How does a binder grip a helical surface where aromatic and small nonpolar side chains lie beside charged and polar ones? It has to cover the greasy patch while offering partners to the polar groups it takes away from water. That was the problem posed to a nanobody by this site on an ArsC family protein from Flavobacteriaceae.

The target: MGIIANNDNEIRIYYSSETSIGKQAYAYVVSSEKKVLGIDVSKTKVPGSHWAEMAEALNVGIEKLINREHPDFVKHYGNKNIDLDQHDWLRILENHPETLAFPIVLMGKKVIKIKSPSDFVKYMEPNTRHIEDSNQ

The starting nanobody: QVQLQESGGGLVQPGGSLRLSCAASGSDISDLFVGWYRQVPGKERELVATINEENKPLFADSARGRFTISRGNAKNTVYLQMNNLKPEDTAVYYCWSLDFRGGPSQTWGQGTQVTVSS

Co-folded model of the target and the binder:
């Protein structure tokens, strides 16, 4: 039902194959040794409840998931100071998933926004993690 | 289906250089994300470098500044130039590709051994 799981061996990624950052993020994730569910939002309809869950986990409003400088967003809404409610923002993501601002990775309880492909490497590198012993 | 064959591995002294080659068949390598990963026995594979369809590279921190990655489309090959090699660079190096056309599909090569030892 929900999209957030506590299985560290599985990765879910919401990305667009129409963006360079989306393809790069997917490429790094799928090359890992973990099981990956890749959701290409340009090809698969994502329910508004999933967008809301991701926004809540990131502790941001729905509007922060949207690239307001995207040509399709600008085409429909221009540069007006737009006062939309959360349902309106969800409808924009449902109808224009190409306006997604960044890939979103879910791994166990973590929800991570990917602003560059190196952000995922930073969070996923097992060889660079420091293991603190029980004496912390 | 894409097939990848690595070559250019071998034994080198610390501070030396090697150039790895990844020759593709079954697809035009200019259409692919291509990368190099390495694996020490008993450890997980780790990223070394990638080059996307637009020839933009991405490097792991351990490789940045010492390695370069390039695409030779006439030979359908991607190269990893490794300079200032260190003993910790010793690993099996794998070529990898990802094709986004018709749904994402990945391919791994067989691997080539790089050993850095005095």
């Amino acid at each position: 039902m929900g999209i957030i799981a506590n299985n560290d061996n599985e990765i879910r990624i919401y990305y667009s194959s129409e963006t360079s950052i989306g393809k790069q993020a997917y490429a790094y994730v799928v090359s890992s040794e973990k099981k990956v569910l890749g959701i290409d939002v340009s090809k698969t309809k994502v329910p508004g409840s999933h967008w809301a869950e991701m926004a809540e986990a990131l502790n941001v409003g729905i509007e922060k998931l949207i690239n307001r400088e995207h040509p399709d967003f600008v085409k429909h809404y221009g540069n007006k100071n737009i006062d939309l409610d959360q349902h309106d923002w969800l409808r924009i993501l449902e109808n224009h998933p190409e306006t997604l601002a960044f890939p979103i990775v879910l791994m166990g309880k973590k929800v991570i926004k990917i602003k560059s492909p190196s952000d995922f490497v930073k969070y996923m590198e097992p060889n660079t993690r420091h293991i603190e012993d029980s004496n912390q | 289906q894409v097939q990848l064959q690595e070559s250019g591995g071998g034994l080198v002294q610390p501070g030396g250089s090697l150039r790895l080659s990844c020759a593709a068949s079954g697809s035009d390598i200019s259409d692919l994300f291509v990368g190099w990963y390495r694996q020490v026995p008993g450890k997980e594979r780790e990223l070394v470098a990638t080059i996307n369809e637009e020839n933009k590279p991405l490097f792991a921190d351990s490789a940045r500044g010492r390695f370069t990655i390039s695409r030779g489309n006439a030979k359908n090959t991607v190269y990893l130039q490794m300079n200032n090699l260190k003993p910790e660079d010793t690993a099996v190096y794998y070529c990898w590709s990802l094709d986004f056309r018709g749904g994402p599909s990945q391919t791994w090569g067989q691997g080539t051994q790089v050993t850095v030892s005095s």

Numbering runs sequentially along each chain, not by an antibody scheme. Every structure here, and every gain, loss or tie, was computed rather than measured.

At the start, the binder's F33, W96, L98, F100 and P104 lay against the target helix bearing K23, Y26 and A27, while its framework reached target S31 and E33. Each variant was built on the best design so far, which we'll call the reference.

## Variant 1: P104F+Q106N

For P104F+Q106N, predicted binding was far lower. In CDR3, P104 had rested on target Y26, and Q106 had hydrogen-bonded to the backbone of target V30. No reliable pose remained. Either the larger ring or the shorter amide could have been responsible.

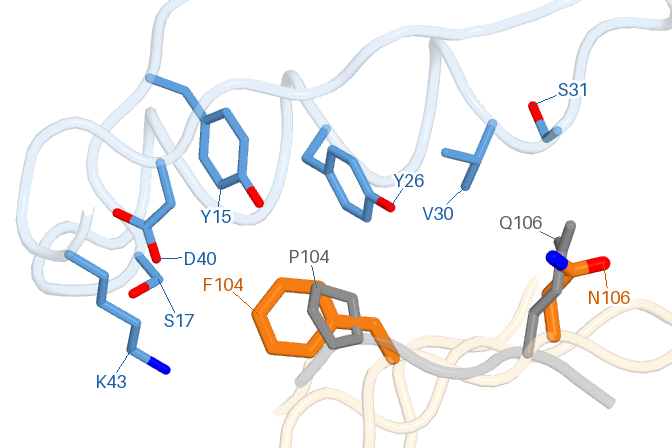
P104F+Q106N near target Y26 and V30, with old side chains gray, new ones orange and target residues blue. Only one of the repeated predictions is pictured each time, with dashes for its possible hydrogen bonds; only those that persist from model to model count as bonds in the text.

## Variant 2: L98V+F100Y

The modelled effect of L98V+F100Y was sharply reduced engagement. L98 had covered target Y26, A27 and V30, and F100 had lain against target K23 and Y26. Valine shortens one side chain and tyrosine adds a hydroxyl to the other; together they left the binder without a convincing placement.

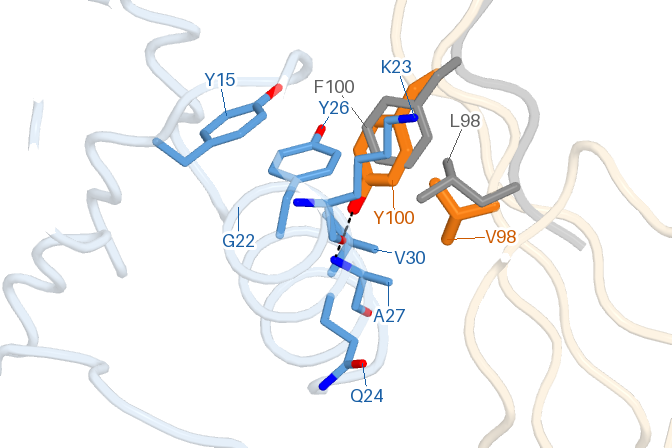
L98V+F100Y beside target K23, Y26, A27 and V30.

## Variant 3: E54Q+F100M

Following E54Q+F100M, the binder was predicted to bind far more weakly, and its pose became uncertain. E54 in CDR2 had only grazed target S20, so losing the flat F100 ring seemed the likelier cause, though the pair could not establish that.

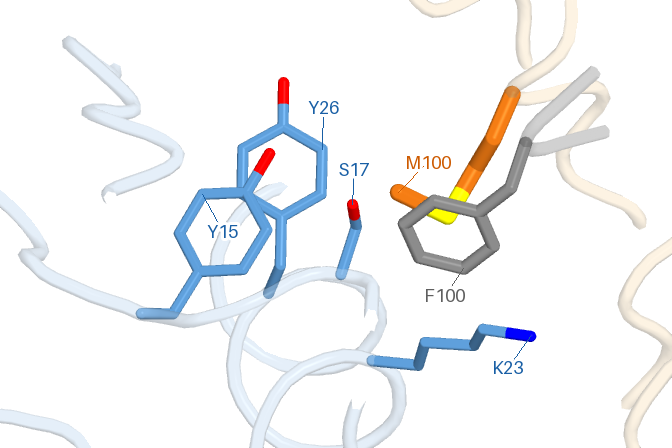
F100M beside target K23 and Y26.

## Variant 4: R101S

R101S, in CDR3, had a neutral influence on predicted binding. Neither arginine nor serine made a lasting contact with the target, and the reference stayed as it was.

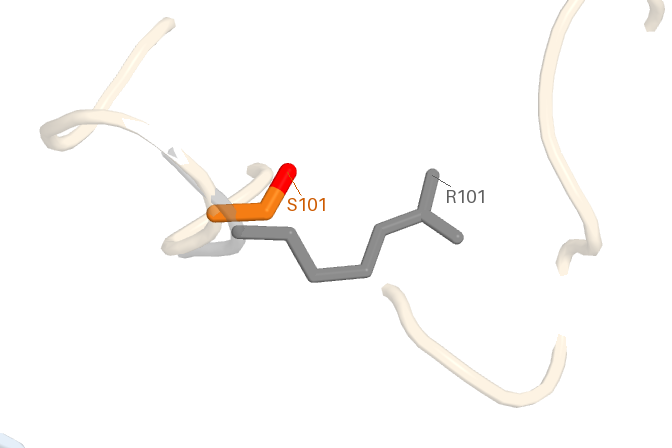
R101S, with no target residue close enough to draw.

## Variant 5: K56N

For K56N, the computed verdict was favorable, and the mutation was carried forward. It removed a positive charge from CDR2, but neither residue steadily touched the target, so the contacts did not explain the gain.

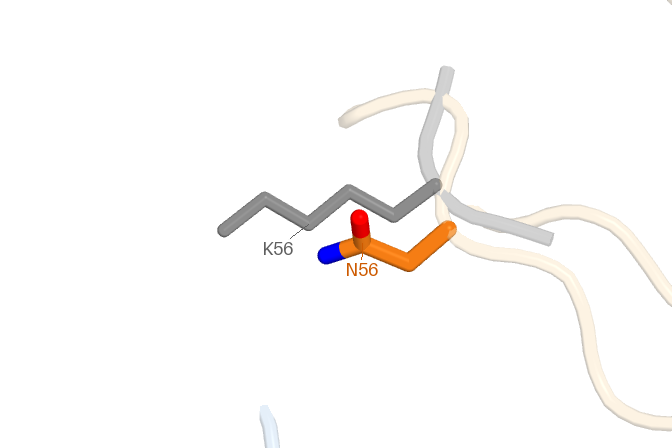
K56N, with no target residue within drawing range.

## Variant 6: F100N

With F100N, expected binding was much lower. A small polar amide replaced the ring against target K23 and Y26, and no dependable pose emerged. Here F100 changed alone, suggesting that its broad nonpolar face helped anchor CDR3.

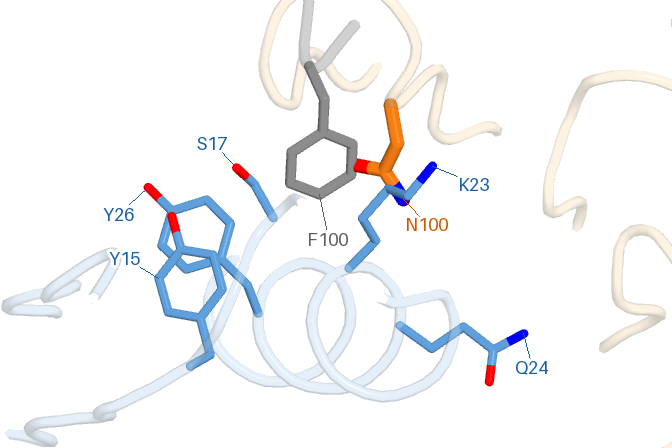
F100N near target Y15, K23 and Y26.

## Variant 7: F33W+G103Q

F33W+G103Q greatly reduced modelled engagement relative to the reference. F33 in CDR1 had nestled against target K23, Q24 and A27, while G103 in CDR3 merely brushed target K43. The variant had no well-defined pose, perhaps from crowding by tryptophan or from losing glycine's flexibility.

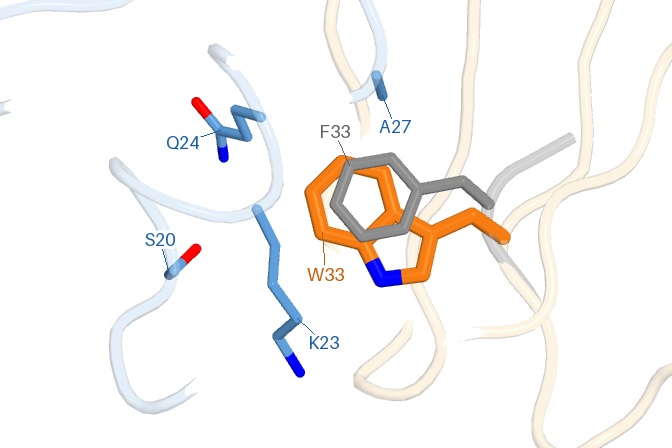
F33W beside target K23, Q24 and A27.

## Variant 8: N52D+E53D

Following N52D+E53D, the binder was predicted to bind more strongly, and it became the reference. N52 had scarcely reached target S20 and Q24, whereas D52 hydrogen-bonded to that glutamine. The shorter D53 kept the salt bridge to target K23, and the binder's E54 gained a hydrogen bond to target S20. This acidic stretch of CDR2 apparently fitted its polar partners better, though neither mutation could be credited alone.

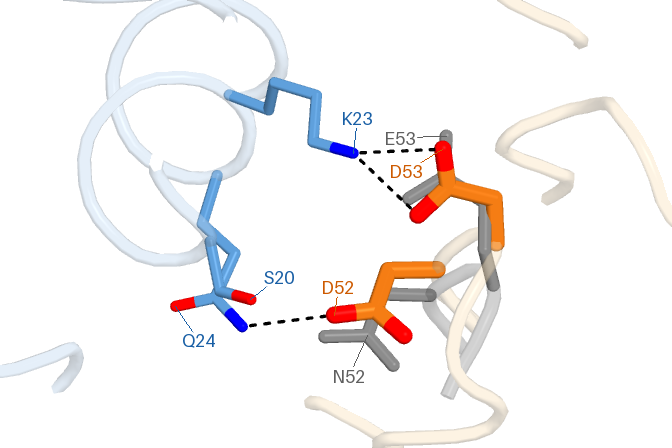
N52D+E53D with target S20, K23 and Q24.

## Variant 9: D53A+L98G

D53A+L98G strongly disfavored predicted binding. It removed both the carboxylate paired with target K23 and the leucine covering target Y26, A27 and V30. Either loss might explain why the binder could no longer be placed reliably.

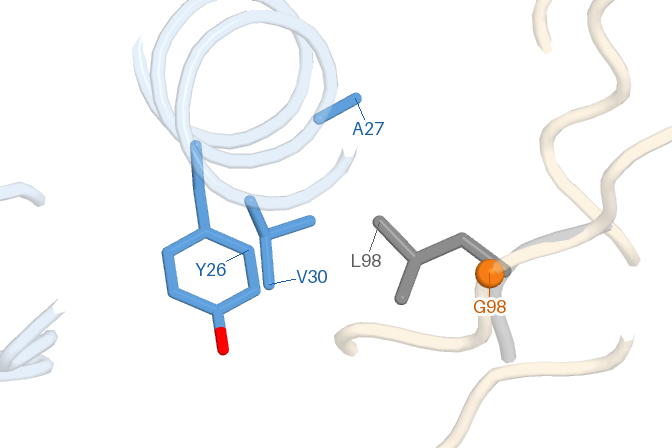
L98G, laid onto the earlier design's pose, near target Y26, A27 and V30.

## Variant 10: G102R

The computed call on G102R was neutral, and it was not retained. Neither residue at this CDR3 position held on to the target. The binder's F100 picked up a contact with target Y15, without evident benefit.

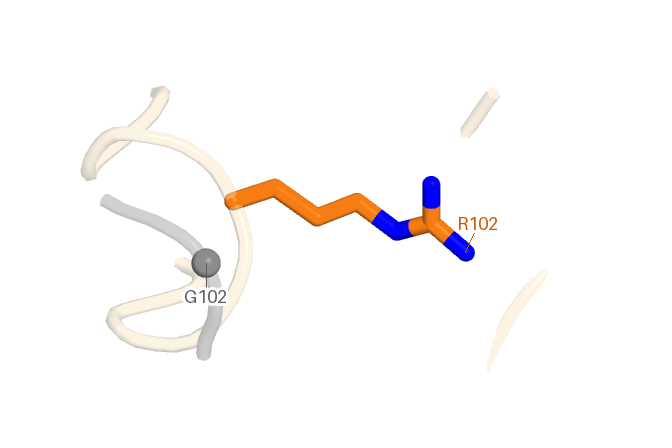
G102R, with no target residue near enough to show.

## Variant 11: L32I+S105L

For L32I+S105L, predicted binding was higher, and both mutations joined the reference. Neither position, in CDR1 and CDR3 respectively, steadily contacted the target before or after. Framework Q39 gained a hydrogen bond to target E33, so the benefit may have been indirect.

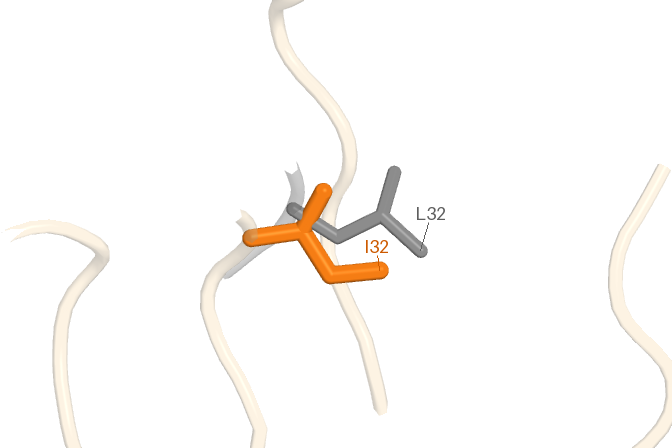
L32I, with no target residue close enough to appear.

## Variant 12: I32M

I32M left modelled engagement comparable to the reference. Methionine, like isoleucine, found no consistent partner on the target, and I32 stayed.

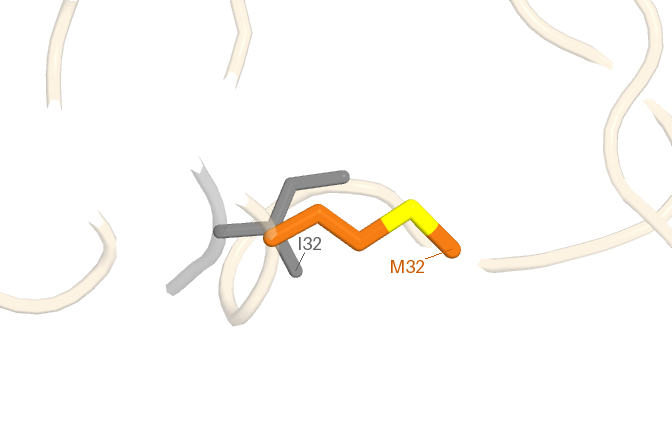
I32M, with no target residue in drawing range.

## Variant 13: F100R

Following F100R, the binder was expected to bind far more weakly. The ring's packing on target K23 and Y26 gave way to an uncertain pose. A positive charge near that lysine may have hurt, but neutral asparagine had also failed, pointing to the lost ring as the shared cause.

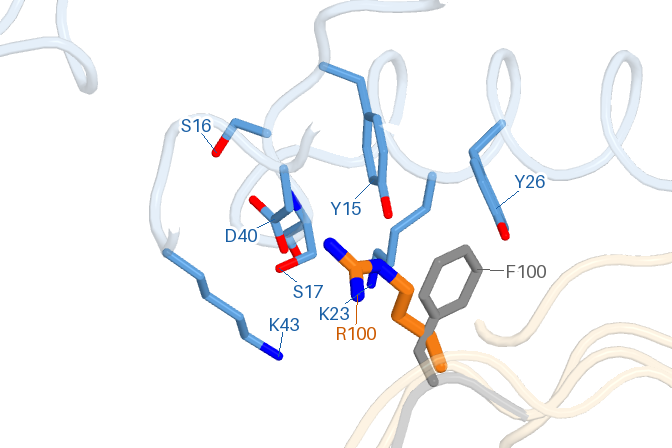
F100R, laid onto the earlier design's pose, near target Y15, K23 and Y26.

## Variant 14: F33H+L98W

F33H+L98W heavily disfavored computed binding. Both original residues had touched target A27 and its neighbors. With a more polar ring at one position and a much bulkier one at the other, no trustworthy pose remained; either could have spoiled the fit.

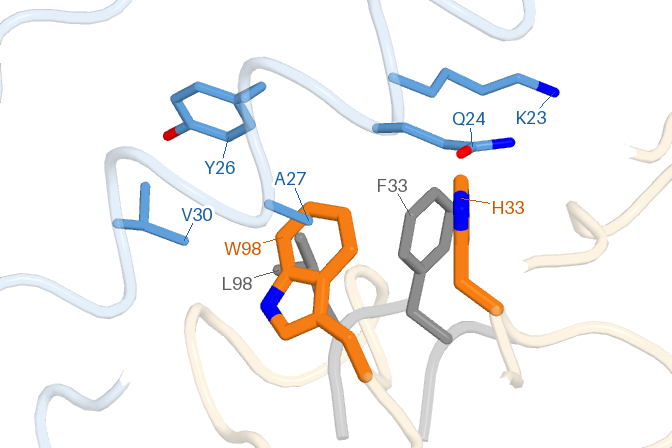
F33H+L98W around target K23, Q24, Y26, A27 and V30.

## Variant 15: F33Y

For F33Y, the prediction was unfavorable. Tyrosine kept the packing on target K23, Q24 and A27 and even added a hydrogen bond to the backbone of target Q24. Perhaps that bond did not repay the cost of stripping water from the hydroxyl. An extra contact need not mean a better design.

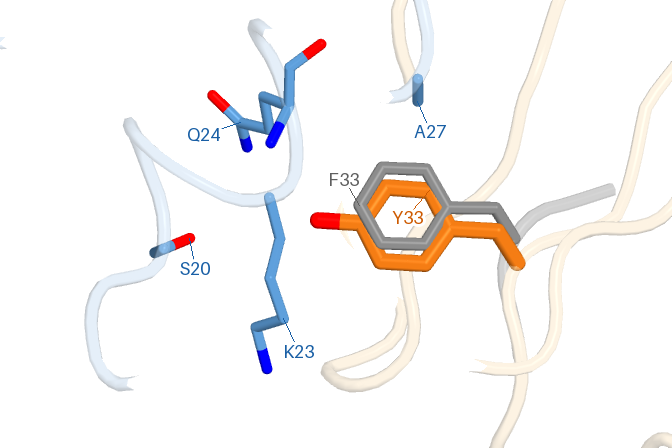
F33Y beside target K23, Q24 and A27.

## Variant 16: L58P

With L58P, predicted binding was far lower. L58 in CDR2 had only skimmed target P117 and V121, yet the pose became unreliable. Proline restricts the backbone and lacks an amide hydrogen, so it may have disturbed the binder's own structure.

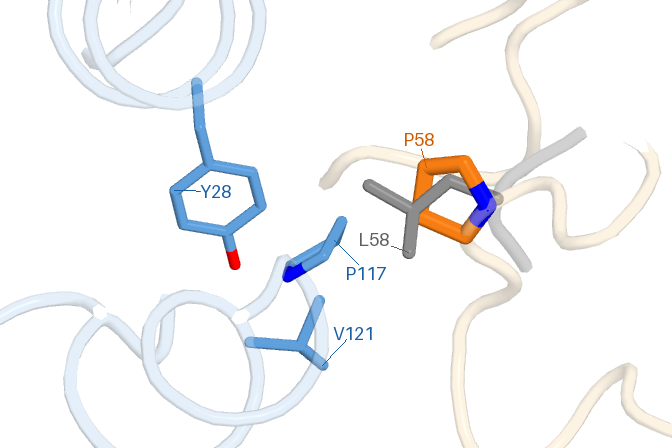
L58P, laid onto the earlier design's pose, near target Y28, P117 and V121.

## Variant 17: D53N

D53N sharply reduced modelled engagement. The salt bridge to target K23 became a hydrogen bond, the binder shifted, and framework R45 lost its backbone hydrogen bond to target E33. Since asparagine is nearly the size of aspartate, charge was probably what mattered.

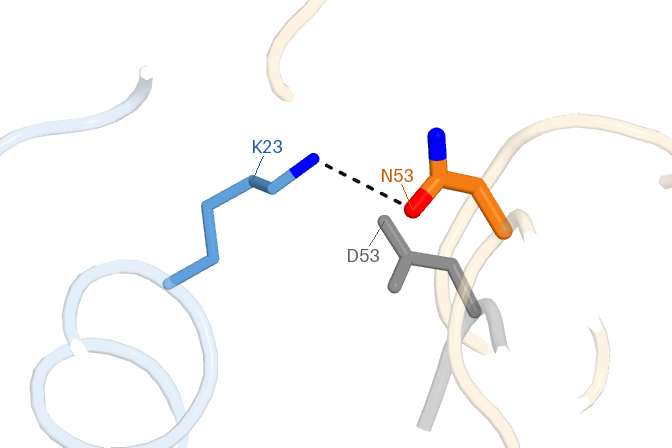
D53N beside target K23.

## Variant 18: P104W

Following P104W, the binder was predicted to bind much more weakly. Where proline had touched target Y26, tryptophan also reached target K23 and A27, and the binder's E54 gained a salt bridge to that lysine. But the pose moved, separating L98 from target Y26, Q106 from target V30 and W108 from target S31. The large ring seemed to win local contacts at the expense of the wider fit.

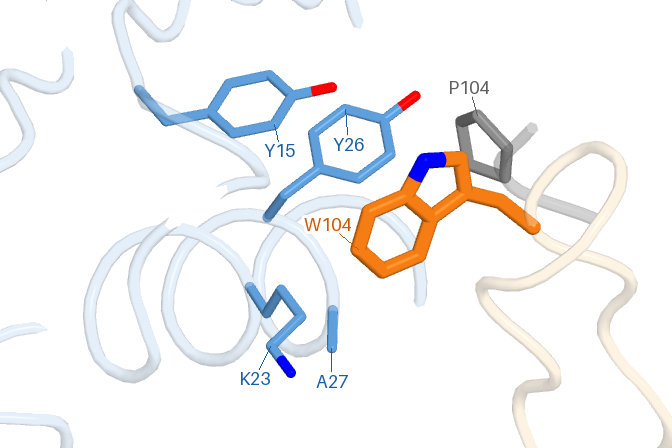
P104W near target K23, Y26 and A27.

## What this target wants

The best design was variant 11, carrying L32I+N52D+E53D+K56N+S105L. Its predicted binding was far better than that of the starting nanobody, and its interface was modelled with confidence.

Its sequence: QVQLQESGGGLVQPGGSLRLSCAASGSDISDIFVGWYRQVPGKERELVATIDDENNPLFADSARGRFTISRGNAKNTVYLQMNNLKPEDTAVYYCWSLDFRGGPLQTWGQGTQVTVSS

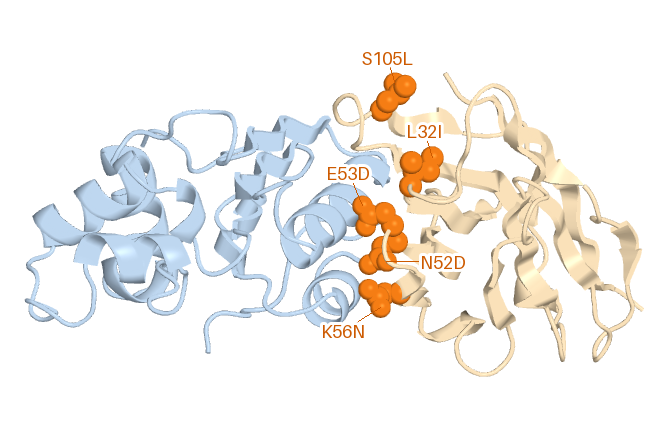
The final complex, with the target pale blue, the binder pale orange and side chains that differ from the start as orange spheres.

The predictions favored a closely fitted nonpolar core of binder F33, W96, L98, F100 and P104 over target K23, Y26, A27 and V30. Single mutations supported phenylalanine at 33 and 100 and compact proline at 104. The case for leucine at 98 rested on paired mutations, and W96 was never varied.

Beside that core, they favored an acidic CDR2, with a negative charge at 53 facing target K23, and D52 and E54 accepting hydrogen bonds from target Q24 and S20. The framework completed the modelled interface, with Y37 and W108 at target S31, and Q39 and R45 at target E33.

They argued against added polarity or bulk in the core, neutralizing position 53, and proline at 58. The room for change lay mostly at positions off the interface and in CDR2 adjustments that preserved the salt bridge.